# Changing a nanobody against the TIR-like protein DUF1863

The target was the TIR-like protein DUF1863 from Cyclobacteriaceae.

Target sequence: MHTNNTCLIMTNEIHKRRNFFISYHHKSNFHFLKELRNRLNDGHLKDYGFKELDLAENSKFAIAKIIQYRIWASSVTVVLVGEQTGMSKWVDWEIWYSLQNLKAKGPAKRRFKPKGLLALFLPGSNHTIPQRLQGNLNSGYAIQLNWENLDKEFYTSLEKAAQNRTMTHLIQSQNKPRINPQDTWGKLKNLF

Starting nanobody: DVQLVESGGGLVQPGGSLRLSCVASGFTFSDYVMGWVRQAPGKGLEWVSDILLDGDADYADSVKGRFAISRDNAKNTLYLQMNRLKPEDTAVYYCARHSPYGPPFEDDSYDIAGQGTQVTVSS

Computed backbone of the complex, before any changes:
């Protein structure tokens, strides 16, 4: 199997620089988030998952808005799927928000377009897949990637997830998120 | 200090083209959604375009198809290519940065703007 350096060079020439947001269950997956960021710190791709740093720096009520901004500003939401990810109401809300198709009121008429979804399955067994993510894997809207293929396939998978944004008919987002967005700030403090 | 410095404005005939540049300093440019707004004489601010972190862009209906926003994160520079200019495009054009602390994608989410560059479209 070829090395990451060869695949990275070819992938970088083909794929545009994609920004992505990382959605993960903090208690159980923080180690993998750090490892992912280290491996992606190659100068070619921007990791936009700053949720941990913002919580350390800013305990005010702006954290939910920062998360919404970072999702809006990115092309793809990458979900780290581990043993407890499917139990996280916060991850479910981030997936739900990523799939919205909204038009801002007022003269600007800016649009929030749905984001791509990339399900990155972490090492180990007994993954719990958020129900909303599973629905989008089943429809083909979300792209699956296993951790052992990360070095070879991450940029290709990221680009395919971004390209799927035009296939809004595949999006599965019928169920309400498991937390109320207006109550998110209070519940966010309780989760961390 | 955070600074945004626009350039490239000028006088041009209808149907002409201009390319505006905006050089950013004092912040991590690649972490921010950037945009252009304009103000015609005697009018309020009008949103023109936004560009997301990876180059996806959105445009006001009045400029869609004629204007192209772009960014070069390595040079900390935002661009606006303006083609098929019309007299109604006459305005001061401002480069602006979205606040990560305001409502996402709403009209008043900018926290910093430059001094502006004048574009005049006249026969």
């Amino acid at each position: 199997m070829h090395t990451n350096n060869t695949c990275l060079i070819m992938t970088n020439e083909i794929h545009k620089r994609r920004n992505f947001f990382i959605s993960y269950h903090h208690k159980s997956n923080f180690h993998f988030l750090k490892e992912l960021r280290n491996r992606l710190n190659d100068g070619h791709l921007k990791d936009y998952g700053f949720k941990e740093l913002d919580l350390a720096e800013n305990s005010k009520f702006a954290i939910a808005k920062i998360i919404q901004y970072r999702i809006w500003a990115s092309s793809v939401t990458v979900v780290l799927v581990g043993e407890q990810t499917g139990m996280s109401k916060w991850v479910d809300w981030e997936i739900w928000y990523s799939l919205q198709n909204l038009k801002a009121k007022g003269p600007a008429k800016r649009r929030f377009k749905p984001k791509g979804l990339l399900a990155l399955f972490l090492p180990g067994s007994n993954h719990t897949i958020p129900q909303r993510l599973q629905g989008n894997l089943n429809s083909g809207y979300a792209i699956q990637l296993n951790w052992e293929n990360l070095d070879k396939e991450f940029y290709t998978s990221l680009e395919k997830a971004a390209q799927n944004r035009t296939m809004t008919h595949l999006i599965q987002s019928q169920n309400k998120p498991r937390i109320n967005p207006q109550d998110t700030w209070g519940k966010l403090k309780n989760l961390f | 200090d955070v600074q945004l410095v626009e350039s490239g404005g000028g006088l041009v005939q209808p149907g002409g083209s201009l390319r505006l540049s905006c050089v950013a300093s004092g912040f991590t440019f690649s972490d921010y959604v950037m945009g252009w707004v304009r103000q015609a004489p005697g009018k309020g601010l009008e949103w023109v375009s936004d560009i997301l972190l990876d180059g996806d862009a959105d445009y006001a209906d009045s400029v869609k198809g004629r204007f192209a926003i772009s960014r070069d994160n390595a040079k900390n520079t935002l661009y606006l290519q303006m083609n098929r200019l019309k007299p109604e495009d006459t305005a001061v054009y401002y480069c602006a940065r979205h606040s990560p602390y305001g409502p996402p994608f709403e009209d008043d989410s900018y926290d910093i703007a430059g001094q502006g560059t004048q574009v005049t479209v006249s026969s």

All structures and outcomes here were predicted by computation, and none was checked in an experiment.

1. L52A and P100I, made together in the starting design, were computed to be strongly unfavorable. The binder's Leu52 had rested against target Trp72 and Ala73, and its Pro100 against target Tyr69. The variant could not be placed reliably on the target, so a smaller hydrophobic contact and the loss of proline's rigidity were only possible explanations.

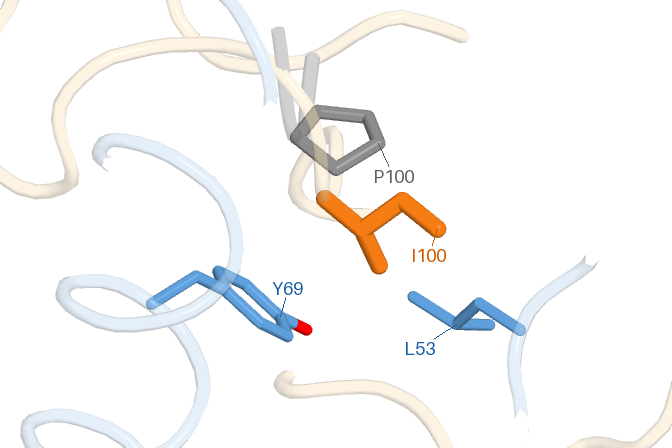
P100I with target Leu53 and Tyr69, showing the old side chain in gray, the new one in orange and target residues in blue. In every panel, a dashed line is a polar contact in that particular model; a bond that most other predictions lack is treated as absent in the text.

2. S109G was computed to be favorable and became the current lead. Neither serine nor glycine made a lasting contact with the target. Elsewhere, binder Phe105 gained contact with target Arg111, while binder Asp54 lost its salt bridge to target Arg18. Glycine may have let the loop settle differently, but the contacts gave no clear explanation.

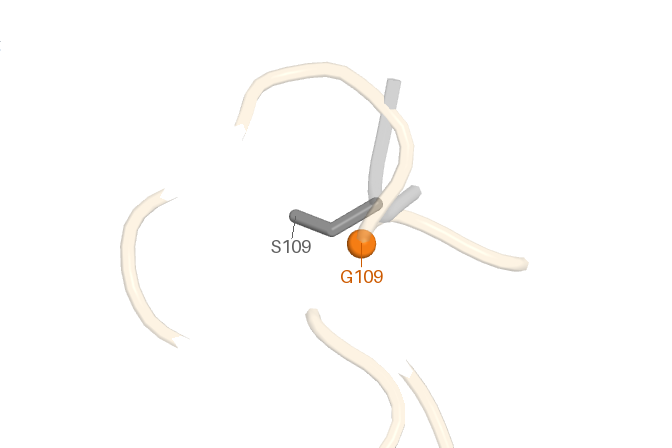
S109G, with no target residue near enough to draw.

3. Next came P104I, which was computed to be favorable and joined S109G in the current lead. Isoleucine kept proline's contacts with target Gln68, Tyr69 and Trp72, reached Phe112 as well, and made a backbone hydrogen bond to target Arg110. The binder shifted on the target, and a branched hydrophobic side chain plausibly fitted this aromatic patch better.

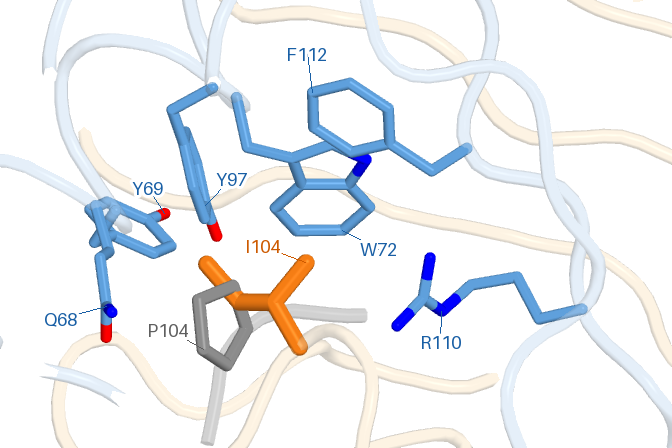
P104I among target Gln68, Tyr69, Trp72, Tyr97, Arg110 and Phe112.

4. Pairing F105E with D108L was computed to be unfavorable. Binder Phe105 had nestled against target Tyr97, Gln100, Leu102, Phe112 and Gln182, whereas glutamate offered only a hydrogen bond to Tyr97. Binder Leu108 still touched target Ala108 but lacked aspartate's hydrogen bonds to the backbone of Ala108, Lys109 and Arg110. This variant alone could not separate the two effects.

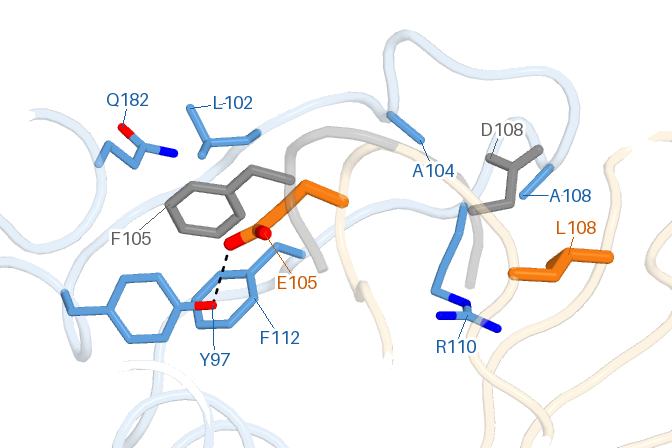
F105E and D108L with target residues including Tyr97, Leu102, Ala108 and Phe112.

5. The variant carrying G102K and F105E was computed to be unfavorable. The new lysine only grazed target Tyr69, where glycine had made no lasting contact. Binder Glu105 hydrogen-bonded to target Gln68, Tyr97 and Gln182 but gave up Leu102 and Phe112, suggesting that polar bonds were a poor substitute for the ring's hydrophobic contacts.

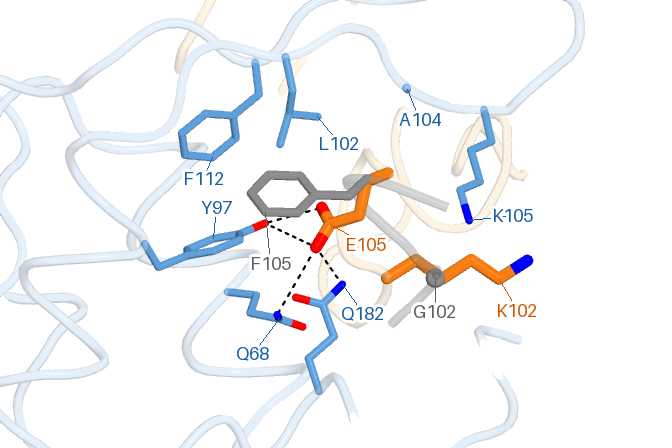
F105E and G102K with target residues including Gln68, Tyr97 and Gln182.

6. For F105E with E106D, the computed effect was unfavorable. Binder Glu105 kept the backbone hydrogen bond to target Lys105 and added a salt bridge to it, but phenylalanine's packing disappeared. Binder position 106 only brushed the target with either acid, which made the missing ring the likelier cause.

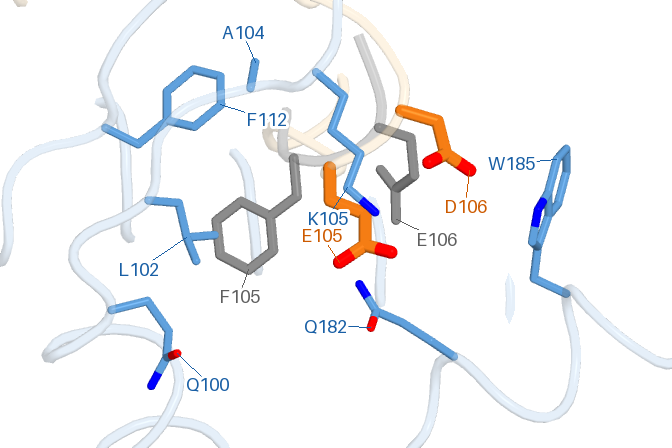
F105E and E106D with target residues including Leu102, Lys105 and Phe112.

7. Together, I104Y and Y110H were computed to be strongly unfavorable. Binder Tyr104 held on to target Phe112 but lost isoleucine's contacts with Gln68, Tyr69 and Trp72 and its backbone bond to Arg110. Binder His110 stayed against target Arg110 and added a hydrogen bond. The losses pointed to a poor fit for the bulkier tyrosine at 104, though neither change was tried alone.

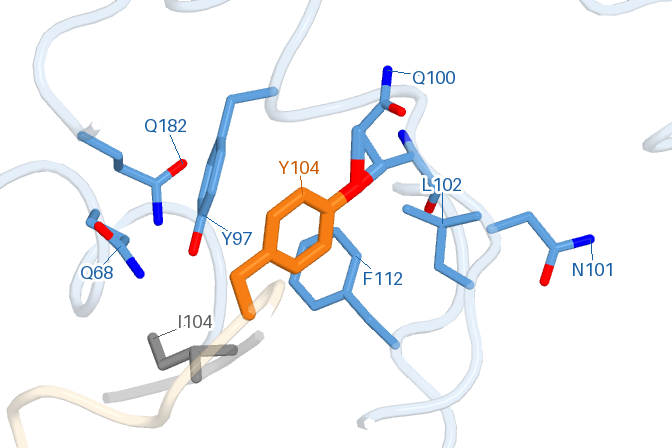
I104Y with target residues including Gln68, Tyr97 and Phe112.

8. Combining L53P and E106D was computed to be unfavorable. Binder Pro53 still touched target Ala73, but the hydrogen bond between their backbones was gone. Proline lacks an amide hydrogen and restricts the chain, and either property could account for that. Binder Asp106, like the glutamate before it, only skimmed target Lys105 and Gly106.

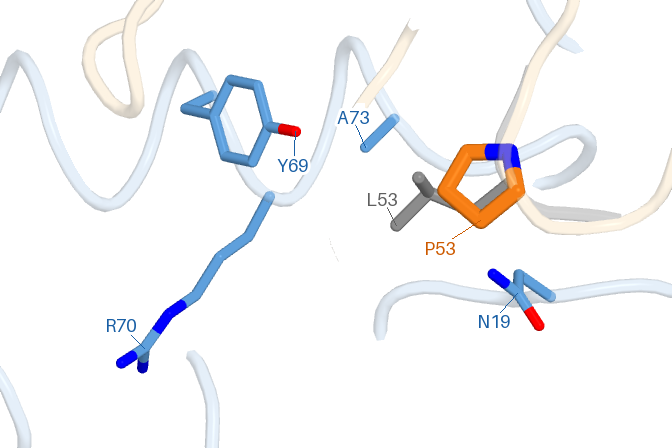
L53P with target Asn19, Tyr69, Arg70 and Ala73.

9. On its own, F105E was computed to be unfavorable. Glutamate found no consistent partner, while phenylalanine had lain against a patch including target Tyr97, Leu102 and Phe112. This isolated the change shared by variants 4, 5 and 6, and supported the inference that the site preferred a hydrophobic ring to a charge that is costly to bury.

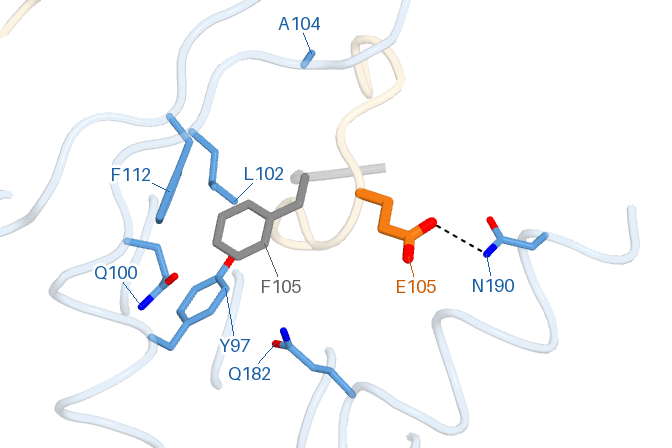
F105E with target residues including Tyr97, Gln100, Leu102 and Phe112.

10. The single change L52M was computed to be unfavorable. In the current lead, leucine touched target Ala73 and Ser75; methionine touched Trp72 and Ala73, and binder Val37 lost contact with target Ala108. Methionine's extra flexibility may have carried a cost, but these small differences did not clearly explain the result.

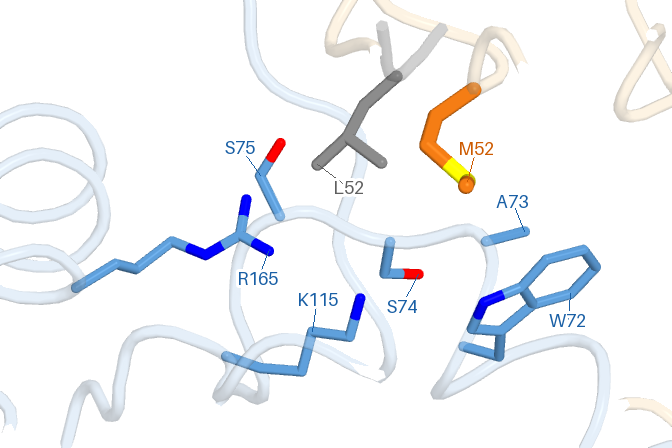
L52M with target residues including Trp72, Ala73 and Ser75.

11. With E106D and D108G, the computed outcome was unfavorable. Glycine gave up all of binder Asp108's contacts along the target loop from Gly106 to Arg110. The binder shifted, and its Asp106 made a backbone hydrogen bond to target Arg110, apparently too little to make up for having no side chain at 108.

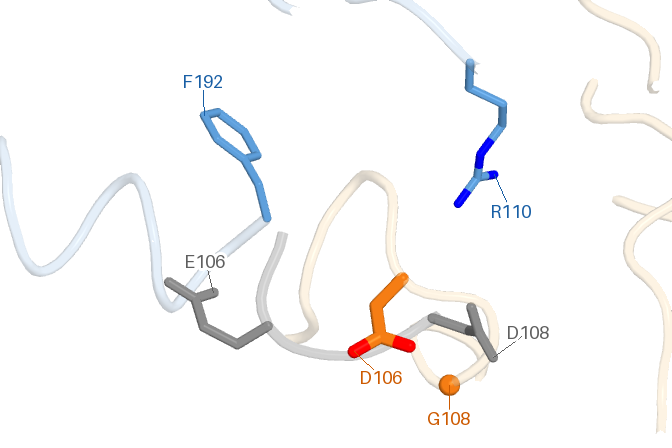
D108G and E106D with target Arg110 and Phe192, the old binder overlaid on the new pose.

12. Y32N and D108L, made together, were computed to be favorable, and both entered the current lead. Binder position 32 only grazed target Tyr69 before and after. Binder Leu108 lay against target Pro107 and Ala108, giving up aspartate's side-chain hydrogen bonds but keeping the backbone bond to Arg110. Binder Asp50 regained a salt bridge to target Arg110, although it had also done so in several unfavorable variants.

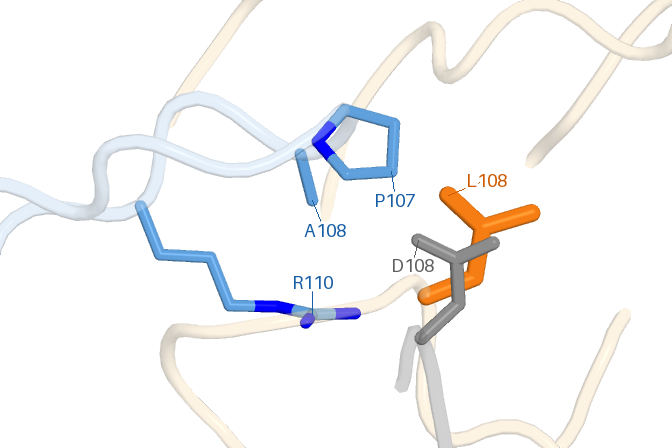
D108L with target Pro107, Ala108 and Arg110, the old binder overlaid on the new pose.

13. The reversal L108D, with Asn32 retained, was computed to be strongly unfavorable, which isolated leucine's contribution. Aspartate recovered its hydrogen bonds to the target loop's backbone, but the binder shifted, and its Trp47, Leu52 and Leu53 lost contact with target Lys109, Trp72 and Asn19, respectively. The extra hydrogen bonds may not have repaid those losses or the cost of stripping water from a charge.

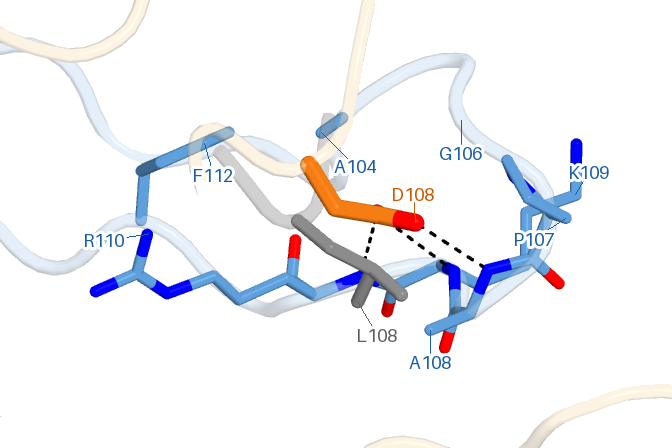
L108D with target residues including Gly106 through Arg110, the old binder overlaid on the new pose.

14. L52Y combined with H98Y was computed to be strongly unfavorable. Binder Leu52 and His98 had both leaned on target Trp72, and the histidine had also touched target Tyr69 and hydrogen-bonded to Arg110. Two larger rings may have crowded this area, but no dependable arrangement of the complex emerged to confirm it.

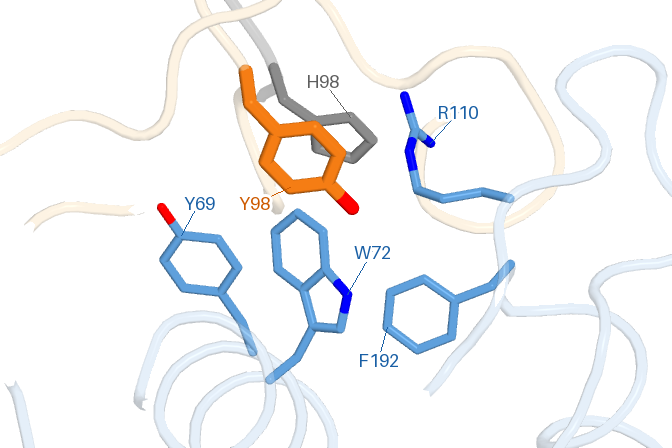
H98Y with target Tyr69, Trp72, Arg110 and Phe192.

15. For D58T, the computed effect was strongly unfavorable. Binder Asp58 had sat against target Arg110 and Arg111 and hydrogen-bonded to the latter's backbone. With threonine, the binder's position became uncertain. A neutral, branched side chain probably could not stand in for a carboxylate beside this positively charged loop.

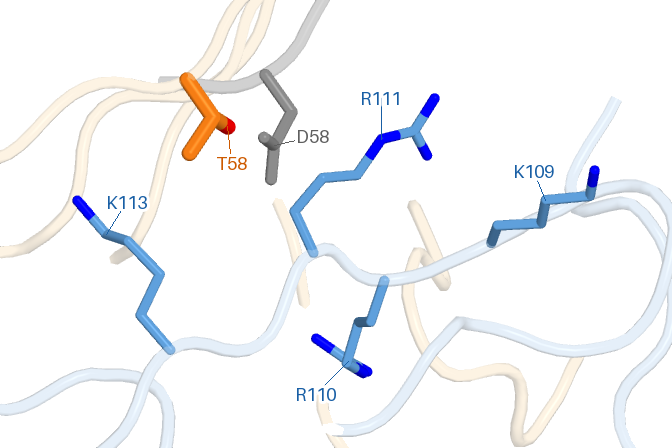
D58T with target Lys109, Arg110, Arg111 and Lys113.

16. H98E was computed to be strongly unfavorable. Glutamate stayed against target Tyr69 and turned histidine's hydrogen bond with Arg110 into a salt bridge, but it lost target Trp72. The binder also shifted, and its Val33 lost packing against Tyr69. Histidine's fit among the aromatic rings seemed to matter more than a new charge pair.

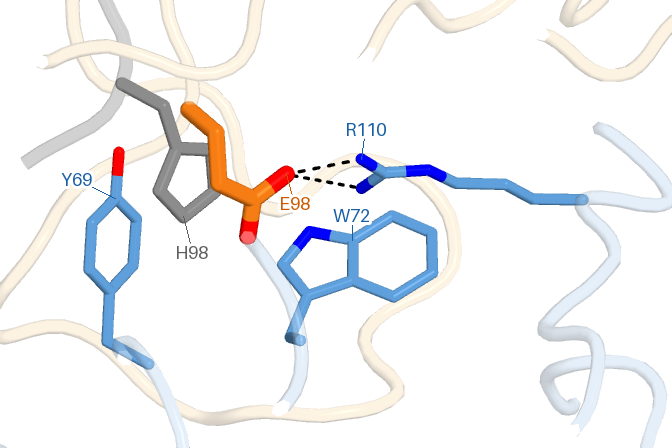
H98E with target Tyr69, Trp72 and Arg110.

The best design overall was variant 12, carrying Y32N, P104I, D108L and S109G. It was computed to be far more favorable than the start, and its interface was predicted with confidence.

Final sequence: DVQLVESGGGLVQPGGSLRLSCVASGFTFSDNVMGWVRQAPGKGLEWVSDILLDGDADYADSVKGRFAISRDNAKNTLYLQMNRLKPEDTAVYYCARHSPYGPIFEDLGYDIAGQGTQVTVSS

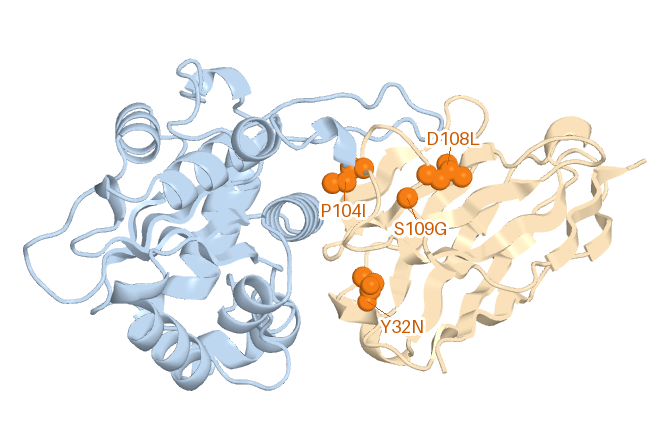
The final complex, with the target in pale blue, the binder in pale orange and side chains that differ from the start as orange spheres.

The predictions favored a close fit around target Tyr69, Trp72 and Ala73, supplied by binder Val33, Leu52, Leu53, His98, Pro100 and Ile104. Along the target stretch from Ala104 to Phe112, they favored an aromatic ring at binder position 105, leucine at 108 and aspartate at 58, with glycine at 109 perhaps helping indirectly. Binder Asp31, Asp50 and Asp56 formed salt bridges with target Lys46, Arg110 and Arg165, respectively, but like Val33 they were never varied. Asn32 had no demonstrated benefit of its own.

The predictions argued against acids at binder positions 98, 105 and 108, methionine at 52 and threonine at 58. Proline at 53, glycine at 108 and tyrosine at 52, 98 or 104 also looked risky, though each was tried only alongside another change. Overall, the models favored keeping well-fitted rings and hydrophobic side chains over trading them for extra hydrogen bonds or salt bridges.